# Side-chain swaps in a minibinder for a DUF4136 protein

The target is a DUF4136 domain-containing protein from Hymenobacteraceae, and the sequence here may be just one domain of it. The site is built around beta strands, with nearby loops and helices, and mixes hydrophobic and charged residues.

Target sequence: MKKLLVMLSILLAIGCKNEPKEAVGPPIGQSPTSENGTSKDVLPPEEWLRKHYEENLREVSDTGRVVFRLNWRRAHHPGILLRVENFPIYIEDTLFHVEQYAVSKVYLDDVNDYASSERPYLFEQRNYKISAEELERLKALANELNIWEEKSDREEIIDGSNWELEILMNGKYHLVTSNSVNPAIKRIGKEMMALARLNLPKEEIY

Starting minibinder, 73 residues: MRDLFEERLKKKPNLKFKFKIKDDKGKEKTVTIYIYIDRLPDGSIIIDILTIILDKDGDFIEIFRQIHIPPGQ

The predicted pose of the binder on its target:
Amino acid sequence: MKKLLVMLSILLAIGCKNEPKEAVGPPIGQSPTSENGTSKDVLPPEEWLRKHYEENLREVSDTGRVVFRLNWRRAHHPGILLRVENFPIYIEDTLFHVEQYAVSKVYLDDVNDYASSERPYLFEQRNYKISAEELERLKALANELNIWEEKSDREEIIDGSNWELEILMNGKYHLVTSNSVNPAIKRIGKEMMALARLNLPKEEIY
Amino acid sequence: MRDLFEERLKKKPNLKFKFKIKDDKGKEKTVTIYIYIDRLPDGSIIIDILTIILDKDGDFIEIFRQIHIPPGQ
């Protein structure tokens, strides 16, 4: 009884909103390229991917892989990464085989208190199993929105956001970015948020 | 390395709790909580908390949260 109450108290404390330090992302209206090192036009940079435990999707050779990944940086709120993919994983000593899941990550990357460069600065990460039907709906949405023909944009906007959407499907890799909240990217991002059970107030979705 | 959960679960936690709950429909779920405590050179404390919720059908939820306690707390 008391151990359960202590566990519930810890879970409630975890659920309390910690105000992370304001994220120091790239200045709004500029390319988010400061993390790239010497290979300046390749996004996301390989070193960043390794630091954040993210796969380099440009190098995946398995044509059966489906990955949607959104790196979303906001001027006044922490950065968010969303990922939806068909990758088999095993949990708790391989008792279960999960073939589809959705991920949300909320970052604290700009907090100097986490001085180790090998340690990701996450506020929260959540992984949820999804169905094959849910993944197929996301794929169908992307095709309906003609996302493979969508072009990146870069507007002169000082106070906004940056959305970097990667899609890997049928052995084809596509990256499209927007700092003007492209409607197709936003619509896909909102579906990915729903799959990852990430509920944000509407004023935080920009 | 593909996922923070996979990497952290390879390491021995400082604390581990495992218990069962029932949801609103009476379905039994197993909750496992892994707690990793690290002290940084500046005296701050980082607490990584991994929560895994499983049912018998293989549905799962994995939650990572990090608590930062600055020096002098």
């Amino acid at each position: 009884m008391k151990k359960l109450l202590v566990m519930l108290s810890i879970l409630l404390a975890i659920g309390c909103k910690n105000e992370p330090k304001e994220a120091v992302g790239p200045p709004i209206g500029q390319s988010p390229t400061s993390e790239n090192g010497t290979s300046k036009d390749v996004l996301p940079p390989e070193e960043w991917l390794r630091k954040h435990y993210e796969e380099n999707l440009r190098e995946v050779s398995d044509t059966g892989r489906v990955v949607f990944r959104l790196n979303w940086r906001r001027a006044h709120h922490p950065g968010i990464l969303l990922r939806v993919e068909n990758f088999p994983i095993y949990i708790e000593d391989t008792l279960f085989h999960v073939e589809q899941y959705a991920v949300s990550k909320v970052y604290l990357d700009d907090v100097n208190d986490y001085a180790s460069s090998e340690r990701p600065y996450l506020f929260e990460q959540r992984n949820y199993k999804i169905s094959a039907e849910e993944l197929e709906r996301l794929k169908a949405l992307a095709n309906e929105l003609n996302i493979w023909e969508e072009k990146s944009d870069r507007e002169e906007i000082i106070d906004g956001s940056n959305w970097e959407l990667e899609i890997l499907m049928n052995g084809k890799y596509h990256l499209v970015t927007s700092n003007s909240v492209n409607p197709a990217i936003k619509r896909i991002g909102k579906e990915m948020m729903a799959l990852a059970r990430l509920n944000l107030p509407k004023e935080e979705i920009y | 390395m593909r996922d923070l959960f996979e990497e952290r679960l390879k390491k021995k936690p400082n604390l581990k709790f495992k218990f069962k709950i029932k949801d609103d429909k009476g379905k039994e779920k197993t909750v496992t909580i892994y707690i990793y405590i690290d002290r940084l050179p500046d005296g701050s404390i980082i607490i990584d908390i991994l929560t895994i919720i499983l049912d018998k059908d293989g549905d799962f939820i994995e939650i990572f949260r990090q608590i930062h306690i600055p020096p002098g707390q």

All structures and binding effects here are computed, not measured at the bench. Each mutant is made from the baseline, the best design so far, and every swap is in the binder.

## Asp48Glu and Phe64Trp

Problem: This mutant has glutamate in place of Asp48, which has no lasting target contact, and tryptophan in place of Phe64, which touches target Leu122 and Gln125 and pairs backbones with the latter. Where does it land relative to the baseline?

Solution: Far below it, with no reliable binding mode predicted. Tryptophan may be too bulky beside the paired strands, though neither swap is tested alone.

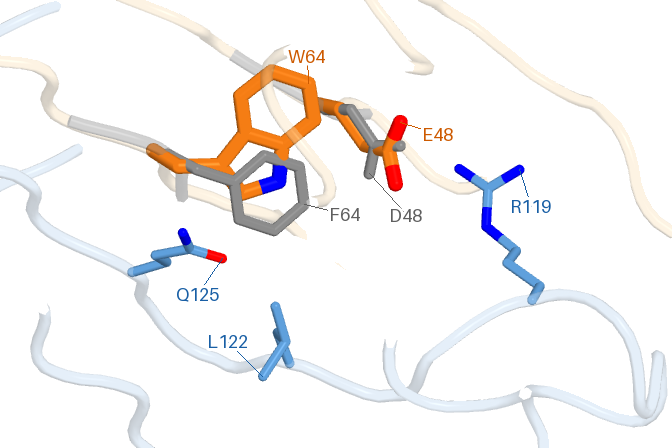
Phe64Trp and Asp48Glu overlaid on the baseline pose near target Arg119, Leu122 and Gln125, with old side chains gray, new ones orange and target residues blue. In every panel, a dashed line is a polar contact in that particular model; the description keeps to bonds found in a majority of the models.

## Asp48Glu, Gly58Glu and Ile63Val

Problem: Glutamates replace Asp48 and Gly58, which grazes target Phe96 and Lys129. Valine goes in place of Ile63, which rests on target Arg126. Do these swaps leave binding intact?

Solution: No, they impair predicted binding. Glu48 gains a salt bridge to target Arg119 and Val63 also reaches target Glu124, but the binder shifts and its Asp3 loses a hydrogen bond to target Gln125. The gains apparently do not pay for the move.

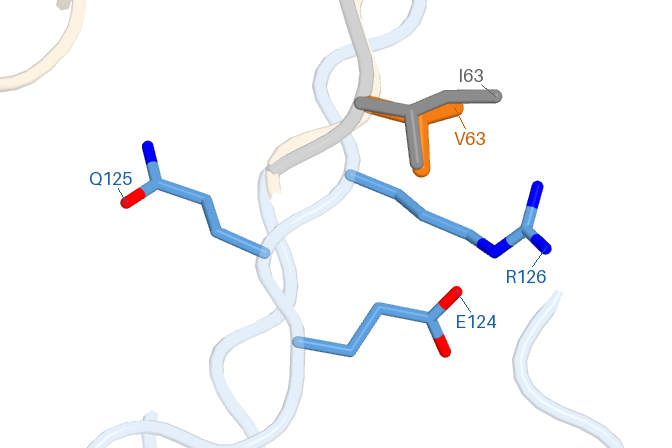
Ile63Val beside target Glu124, Gln125 and Arg126.

## Arg2Asn, Asp42Trp and Phe60Ala

Problem: Asparagine goes in place of Arg2, which salt-bridges target Glu55 and Glu85, and tryptophan in place of the unengaged Asp42. Alanine replaces Phe60, which nestles against target Ile91, Val98 and Asn127 through Lys129. Is this a neutral change for binding?

Solution: No, it is predicted to be detrimental. In a shifted pose, Asn2 meets target Tyr53 and Trp42 meets target Ser116, while Ala60 hardly reaches its patch. Losing the salt bridges and the ring could both hurt.

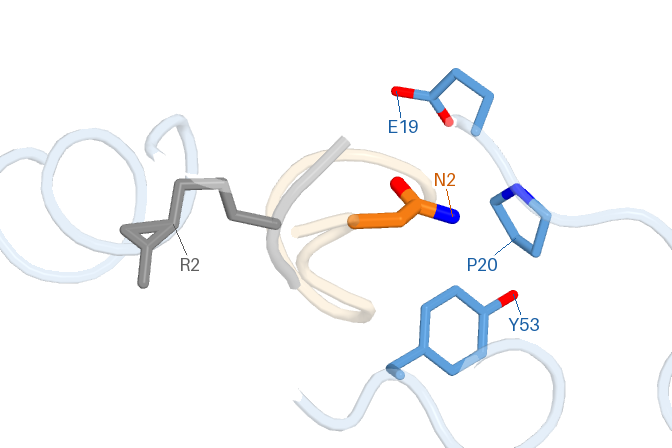
Arg2Asn near target Glu19, Pro20 and Tyr53, with the old binder overlaid on the new pose.

## Phe5Tyr, Lys18Arg and Ile46Val

Problem: Here we have tyrosine in place of Phe5, arginine in place of Lys18 and valine in place of Ile46. Phe5 lies against target Gln125 and Asn127, Lys18 salt-bridges target Glu92, and Ile46 touches target Arg119. Does this favor binding or disfavor it?

Solution: The prediction strongly disfavors it, giving no convincing complex. Each swap looks conservative, and the contacts do not reveal a culprit.

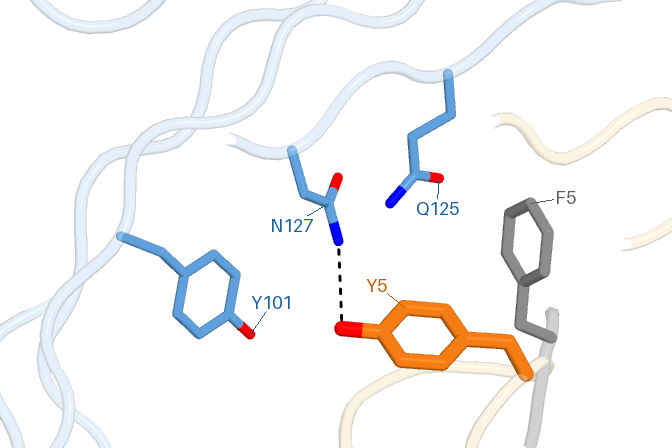
Phe5Tyr beside target Tyr101, Gln125 and Asn127.

## Asp3Ser and Phe60Gln

Problem: Serine goes in place of Asp3, the partner of target Gln125, and glutamine in place of Phe60, the ring against target Ile91. Does this reduce affinity?

Solution: Yes, predicted affinity decreases. Ser3 holds nothing steadily, Gln60 only brushes target Asn127 and Tyr128, and the binder moves. Together with the alanine mutant, this suggests position 60 needs a broad hydrophobic surface.

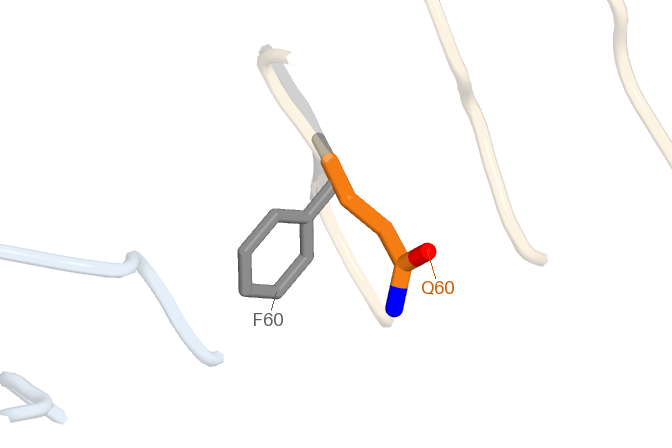
Phe60Gln, with the old binder overlaid on the new pose and no target residue near enough to draw.

## Asp3Glu and Asp42Leu

Problem: This time glutamate replaces Asp3, beside target Gln125, with leucine in place of the unengaged Asp42. Does the mutant bind less or more avidly than the baseline?

Solution: Much less avidly, by prediction, and its placement is uncertain. The charge at position 3 survives, so side-chain length or the loop around binder position 42 may matter.

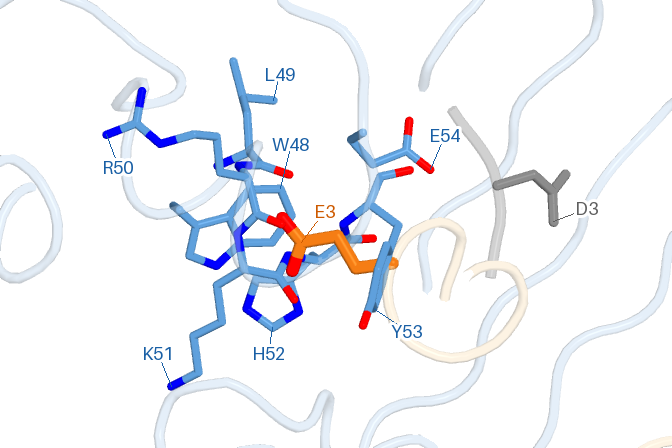
Asp3Glu overlaid on the baseline pose, near target Trp48 through Glu54.

## Ile46Val, Thr51Trp and Glu62Asp

Problem: Valine replaces Ile46, next to target Arg119, and tryptophan replaces Thr51, which has no regular target partner. Aspartate goes in place of Glu62, which hydrogen-bonds target Asn127 through backbone and side chain. Where does this mutant land?

Solution: Far below the baseline, without a trustworthy modelled pose. Aspartate is shorter and less suited to strands than glutamate, but the other swaps could equally be responsible.

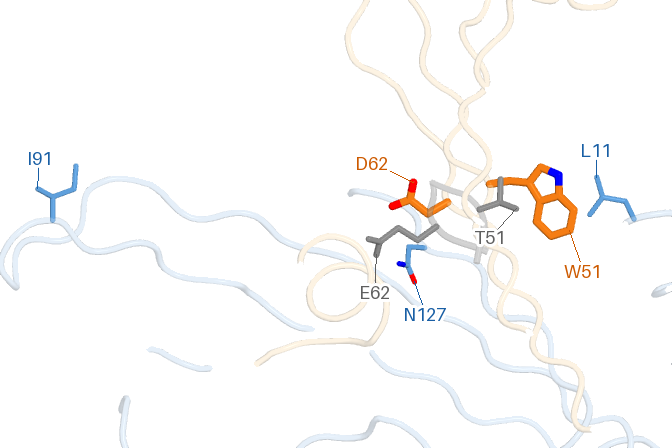
Glu62Asp and Thr51Trp with target Leu11, Ile91 and Asn127.

## Met1Arg, Leu4Glu and Arg65Asn

Problem: Arginine in place of Met1 and glutamate in place of Leu4 change residues that lean on target Tyr53. Asparagine replaces Arg65, which salt-bridges target Glu124. Is binding left intact?

Solution: No, predicted binding suffers badly, and no clear docking emerges. Charging hydrophobic contacts while removing a salt bridge plausibly strips away too much support.

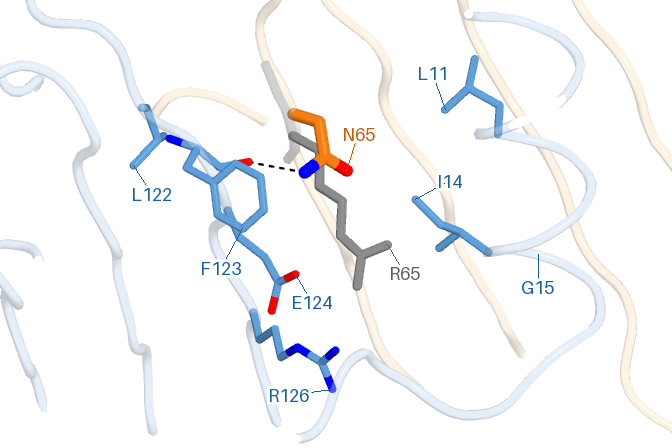
Arg65Asn among target Leu11, Ile14, Glu124 and Arg126.

## Asp42Gln and Asp59Arg

Problem: Glutamine goes in place of the unengaged Asp42, and arginine in place of Asp59, which skims target Lys129. Is this change neutral?

Solution: No, it is computed to be very detrimental, leaving the pose unresolved. Arginine might repel the target lysine, but such sparse contacts do not explain so large a drop.

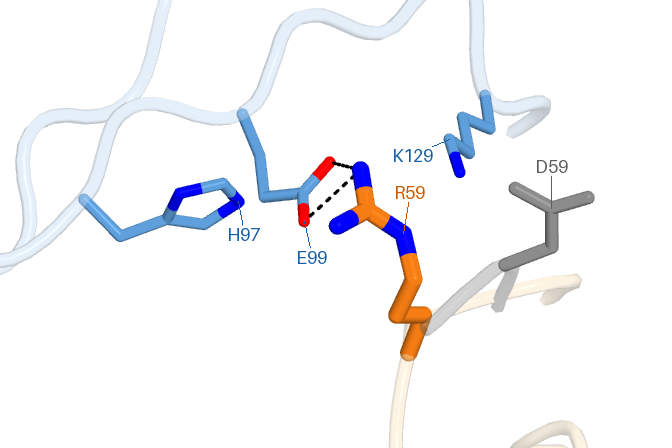
Asp59Arg near target His97, Glu99 and Lys129.

## Asp3Glu and Phe5Lys

Problem: This mutant carries glutamate in place of Asp3 and lysine in place of Phe5. Both old residues contact target Gln125, and Phe5 also covers target Asn127. Does it favor binding or disfavor it?

Solution: It disfavors predicted binding. Neither new residue keeps hold of the target, and as the binder shifts, its Phe64 stops packing against target Gln125. The original pair probably helps seat the binder.

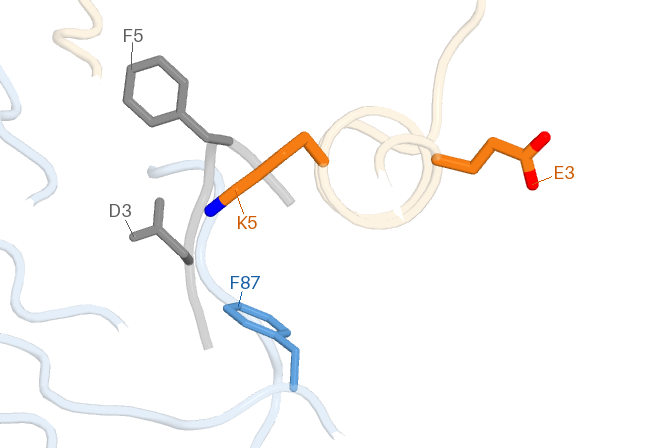
Asp3Glu and Phe5Lys near target Phe87, with the old binder overlaid on the new pose.

## Met1Ser and Gln66Leu

Problem: Serine goes in place of Met1, which touches target Tyr53, and leucine in place of Gln66, which grazes target Arg119 through Phe123. Does this reduce affinity?

Solution: Yes, modelled affinity decreases. Leu66 contacts target Tyr53, Tyr121 and Phe123, pairing backbones with the last. However, Ser1 lets go, and the shifted binder loses its Asp3 bond to target Gln125 and its Glu7 contact with target Tyr53. Those losses may outweigh the gains.

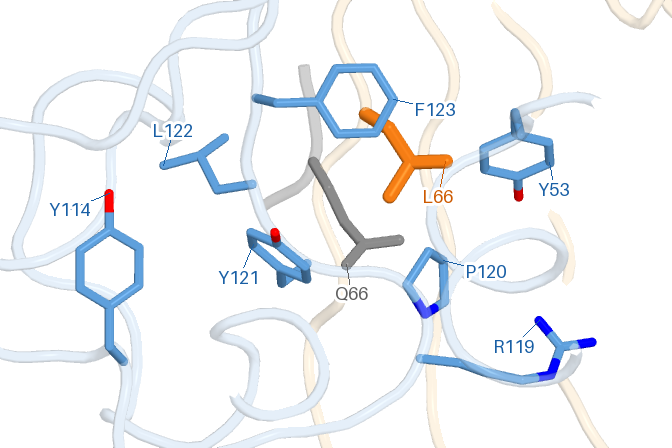
Gln66Leu among target Tyr53, Tyr114 and Arg119 through Phe123.

## Lys11Glu, Glu62Gln and Gln66Arg

Problem: Glutamate replaces Lys11, which has no stable target contact. Glutamine goes in place of Glu62, the partner of target Asn127, and arginine in place of Gln66, loosely beside target Phe123. Does this mutant bind less or more avidly?

Solution: More avidly, in the prediction, and it becomes the baseline. The pose shifts, with Gln62 keeping target Asn127 and adding a hydrogen bond to the backbone of target Tyr90. Arg66 pairs backbones with target Phe123, while Glu11 stays free.

Unlike glutamate, glutamine's side chain can donate hydrogen bonds, which may suit the exposed target backbone. Still, no swap can claim the credit alone.

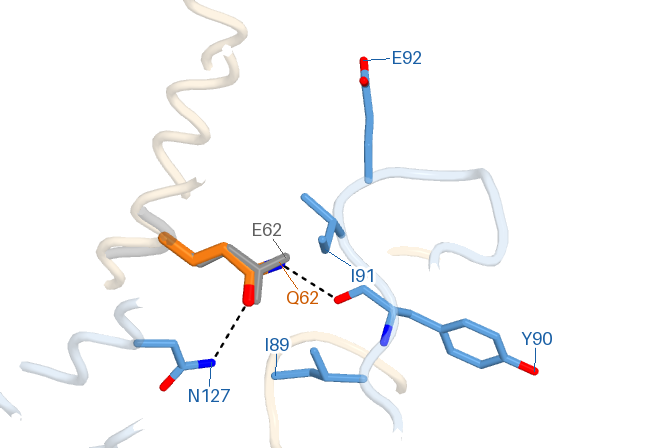
Glu62Gln with target Ile89 through Glu92 and Asn127, the old binder overlaid on the new pose.

## Leu4Ile and His68Trp

Problem: Isoleucine goes in place of Leu4, which sits against target Tyr53, and tryptophan in place of His68, which has no persistent contact. Where does this mutant land relative to the baseline?

Solution: Above it in predicted binding, so both swaps carry forward. Ile4 keeps target Tyr53 and adds target Leu122, while Trp68 settles on target Pro120. Aromatic rings pack well against proline, and either swap may bury more hydrophobic surface.

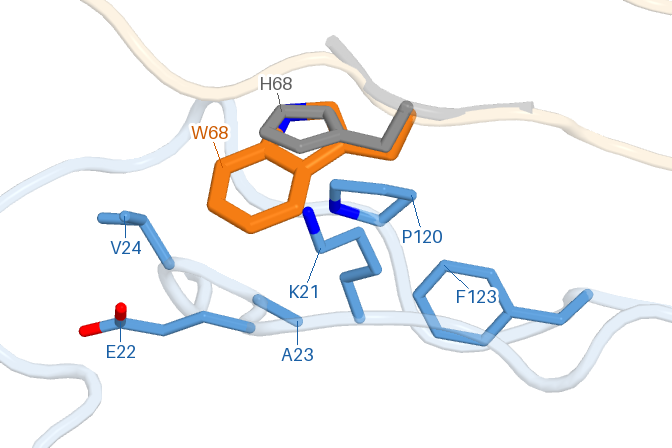
His68Trp near target Lys21 through Val24, Pro120 and Phe123, the old binder overlaid on the new pose.

## Leu9Met and Ile37Val

Problem: Methionine goes in place of Leu9, which now touches target Glu92, and valine in place of Ile37, which lacks a steady target partner. Do they leave binding intact?

Solution: No, they impair computed binding. Met9 disengages and binder Glu6 leaves target Tyr90, although binder Leu54 picks up target Phe96. The original side chains may help position the binder's helix.

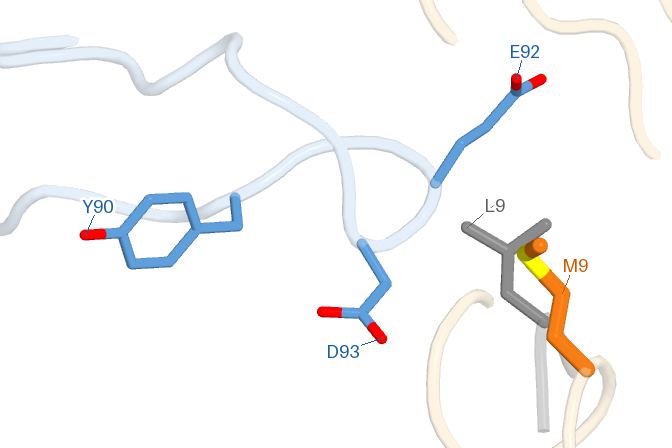
Leu9Met beside target Tyr90, Glu92 and Asp93.

## Asp3Ser and Phe64Ile

Problem: Serine replaces Asp3, now salt-bridged to target Arg83. Isoleucine goes in place of Phe64, which spans target Leu122 through Gln125. Is this neutral for binding?

Solution: No, it is predicted to be highly detrimental. The binder shifts, and Ser3 merely brushes target Tyr53. Ile64 keeps the backbone bond to target Gln125 but packs against that residue only. Reduced coverage and the lost salt bridge are both likely costs.

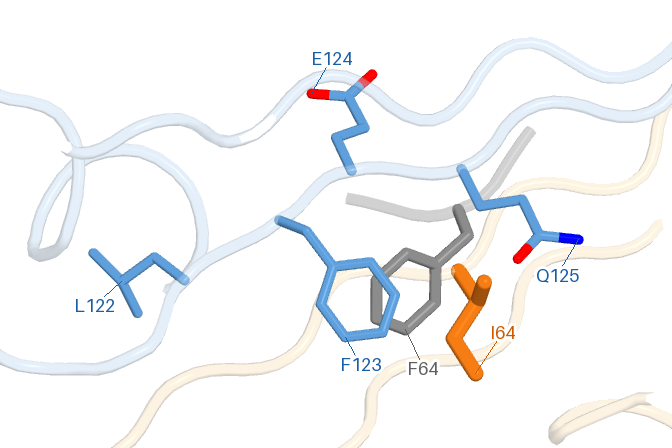
Phe64Ile against target Leu122 through Gln125.

## Glu6Gln and Phe60Trp

Problem: Glutamine goes in place of Glu6, which touches target Tyr90, and tryptophan in place of Phe60, now against target Ile89, Ile91 and Asn127 through Lys129. Does this favor binding or disfavor it?

Solution: It favors predicted binding, and both swaps stay. Trp60 keeps those neighbors and reaches target Glu99 and Tyr101. Gln6 adds target Ile89 and hydrogen-bonds the backbone of target Tyr90. The larger ring probably fills its patch better, though the new amide may contribute too.

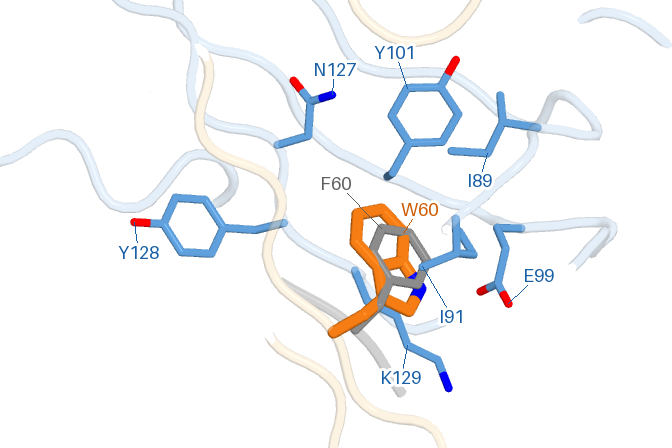
Phe60Trp among target Ile89, Ile91, Glu99, Tyr101 and Asn127 through Lys129.

## What this target wants

That mutant is the best overall, with a confidently modelled interface and far better predicted binding than the start. It carries Ile4, Gln6, Glu11, Trp60, Gln62, Arg66 and Trp68.

Final sequence: MRDIFQERLKEKPNLKFKFKIKDDKGKEKTVTIYIYIDRLPDGSIIIDILTIILDKDGDWIQIFRRIWIPPGQ

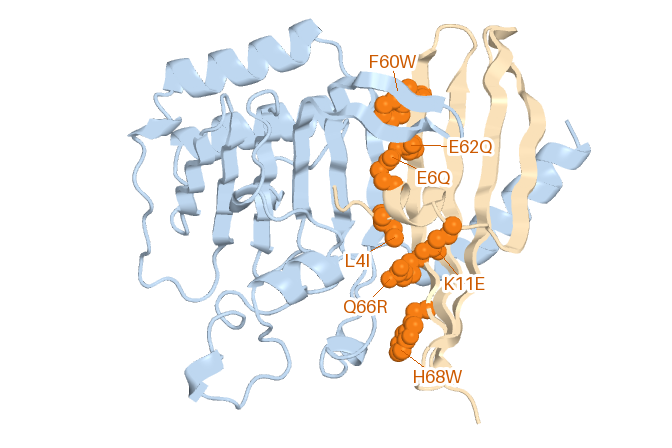
The final complex, with the target pale blue, the binder pale orange and side chains changed from the start as orange spheres.

The predictions favor a binder strand that pairs backbones with target Asn127 and Gln125 through binder positions 62 and 64. Along it they favor a large aromatic at 60, glutamine at 62, phenylalanine at 64 and tryptophan at 68. Binder Arg65 complements target Glu124, and binder Arg66 ends up hydrogen-bonding target Tyr53.

Near the binder's N-terminus, they favor hydrophobic residues at 1, 4, 5 and 9, arginine at 2 facing target acids, aspartate at 3 for target Arg83 and Gln125, and glutamine at 6 for the target backbone.

They disfavor mutants that remove the ring at binder position 60, resize 64, or replace Asp3 or even the seemingly idle Asp42. Because the swaps always come in groups, each of these preferences remains an inference.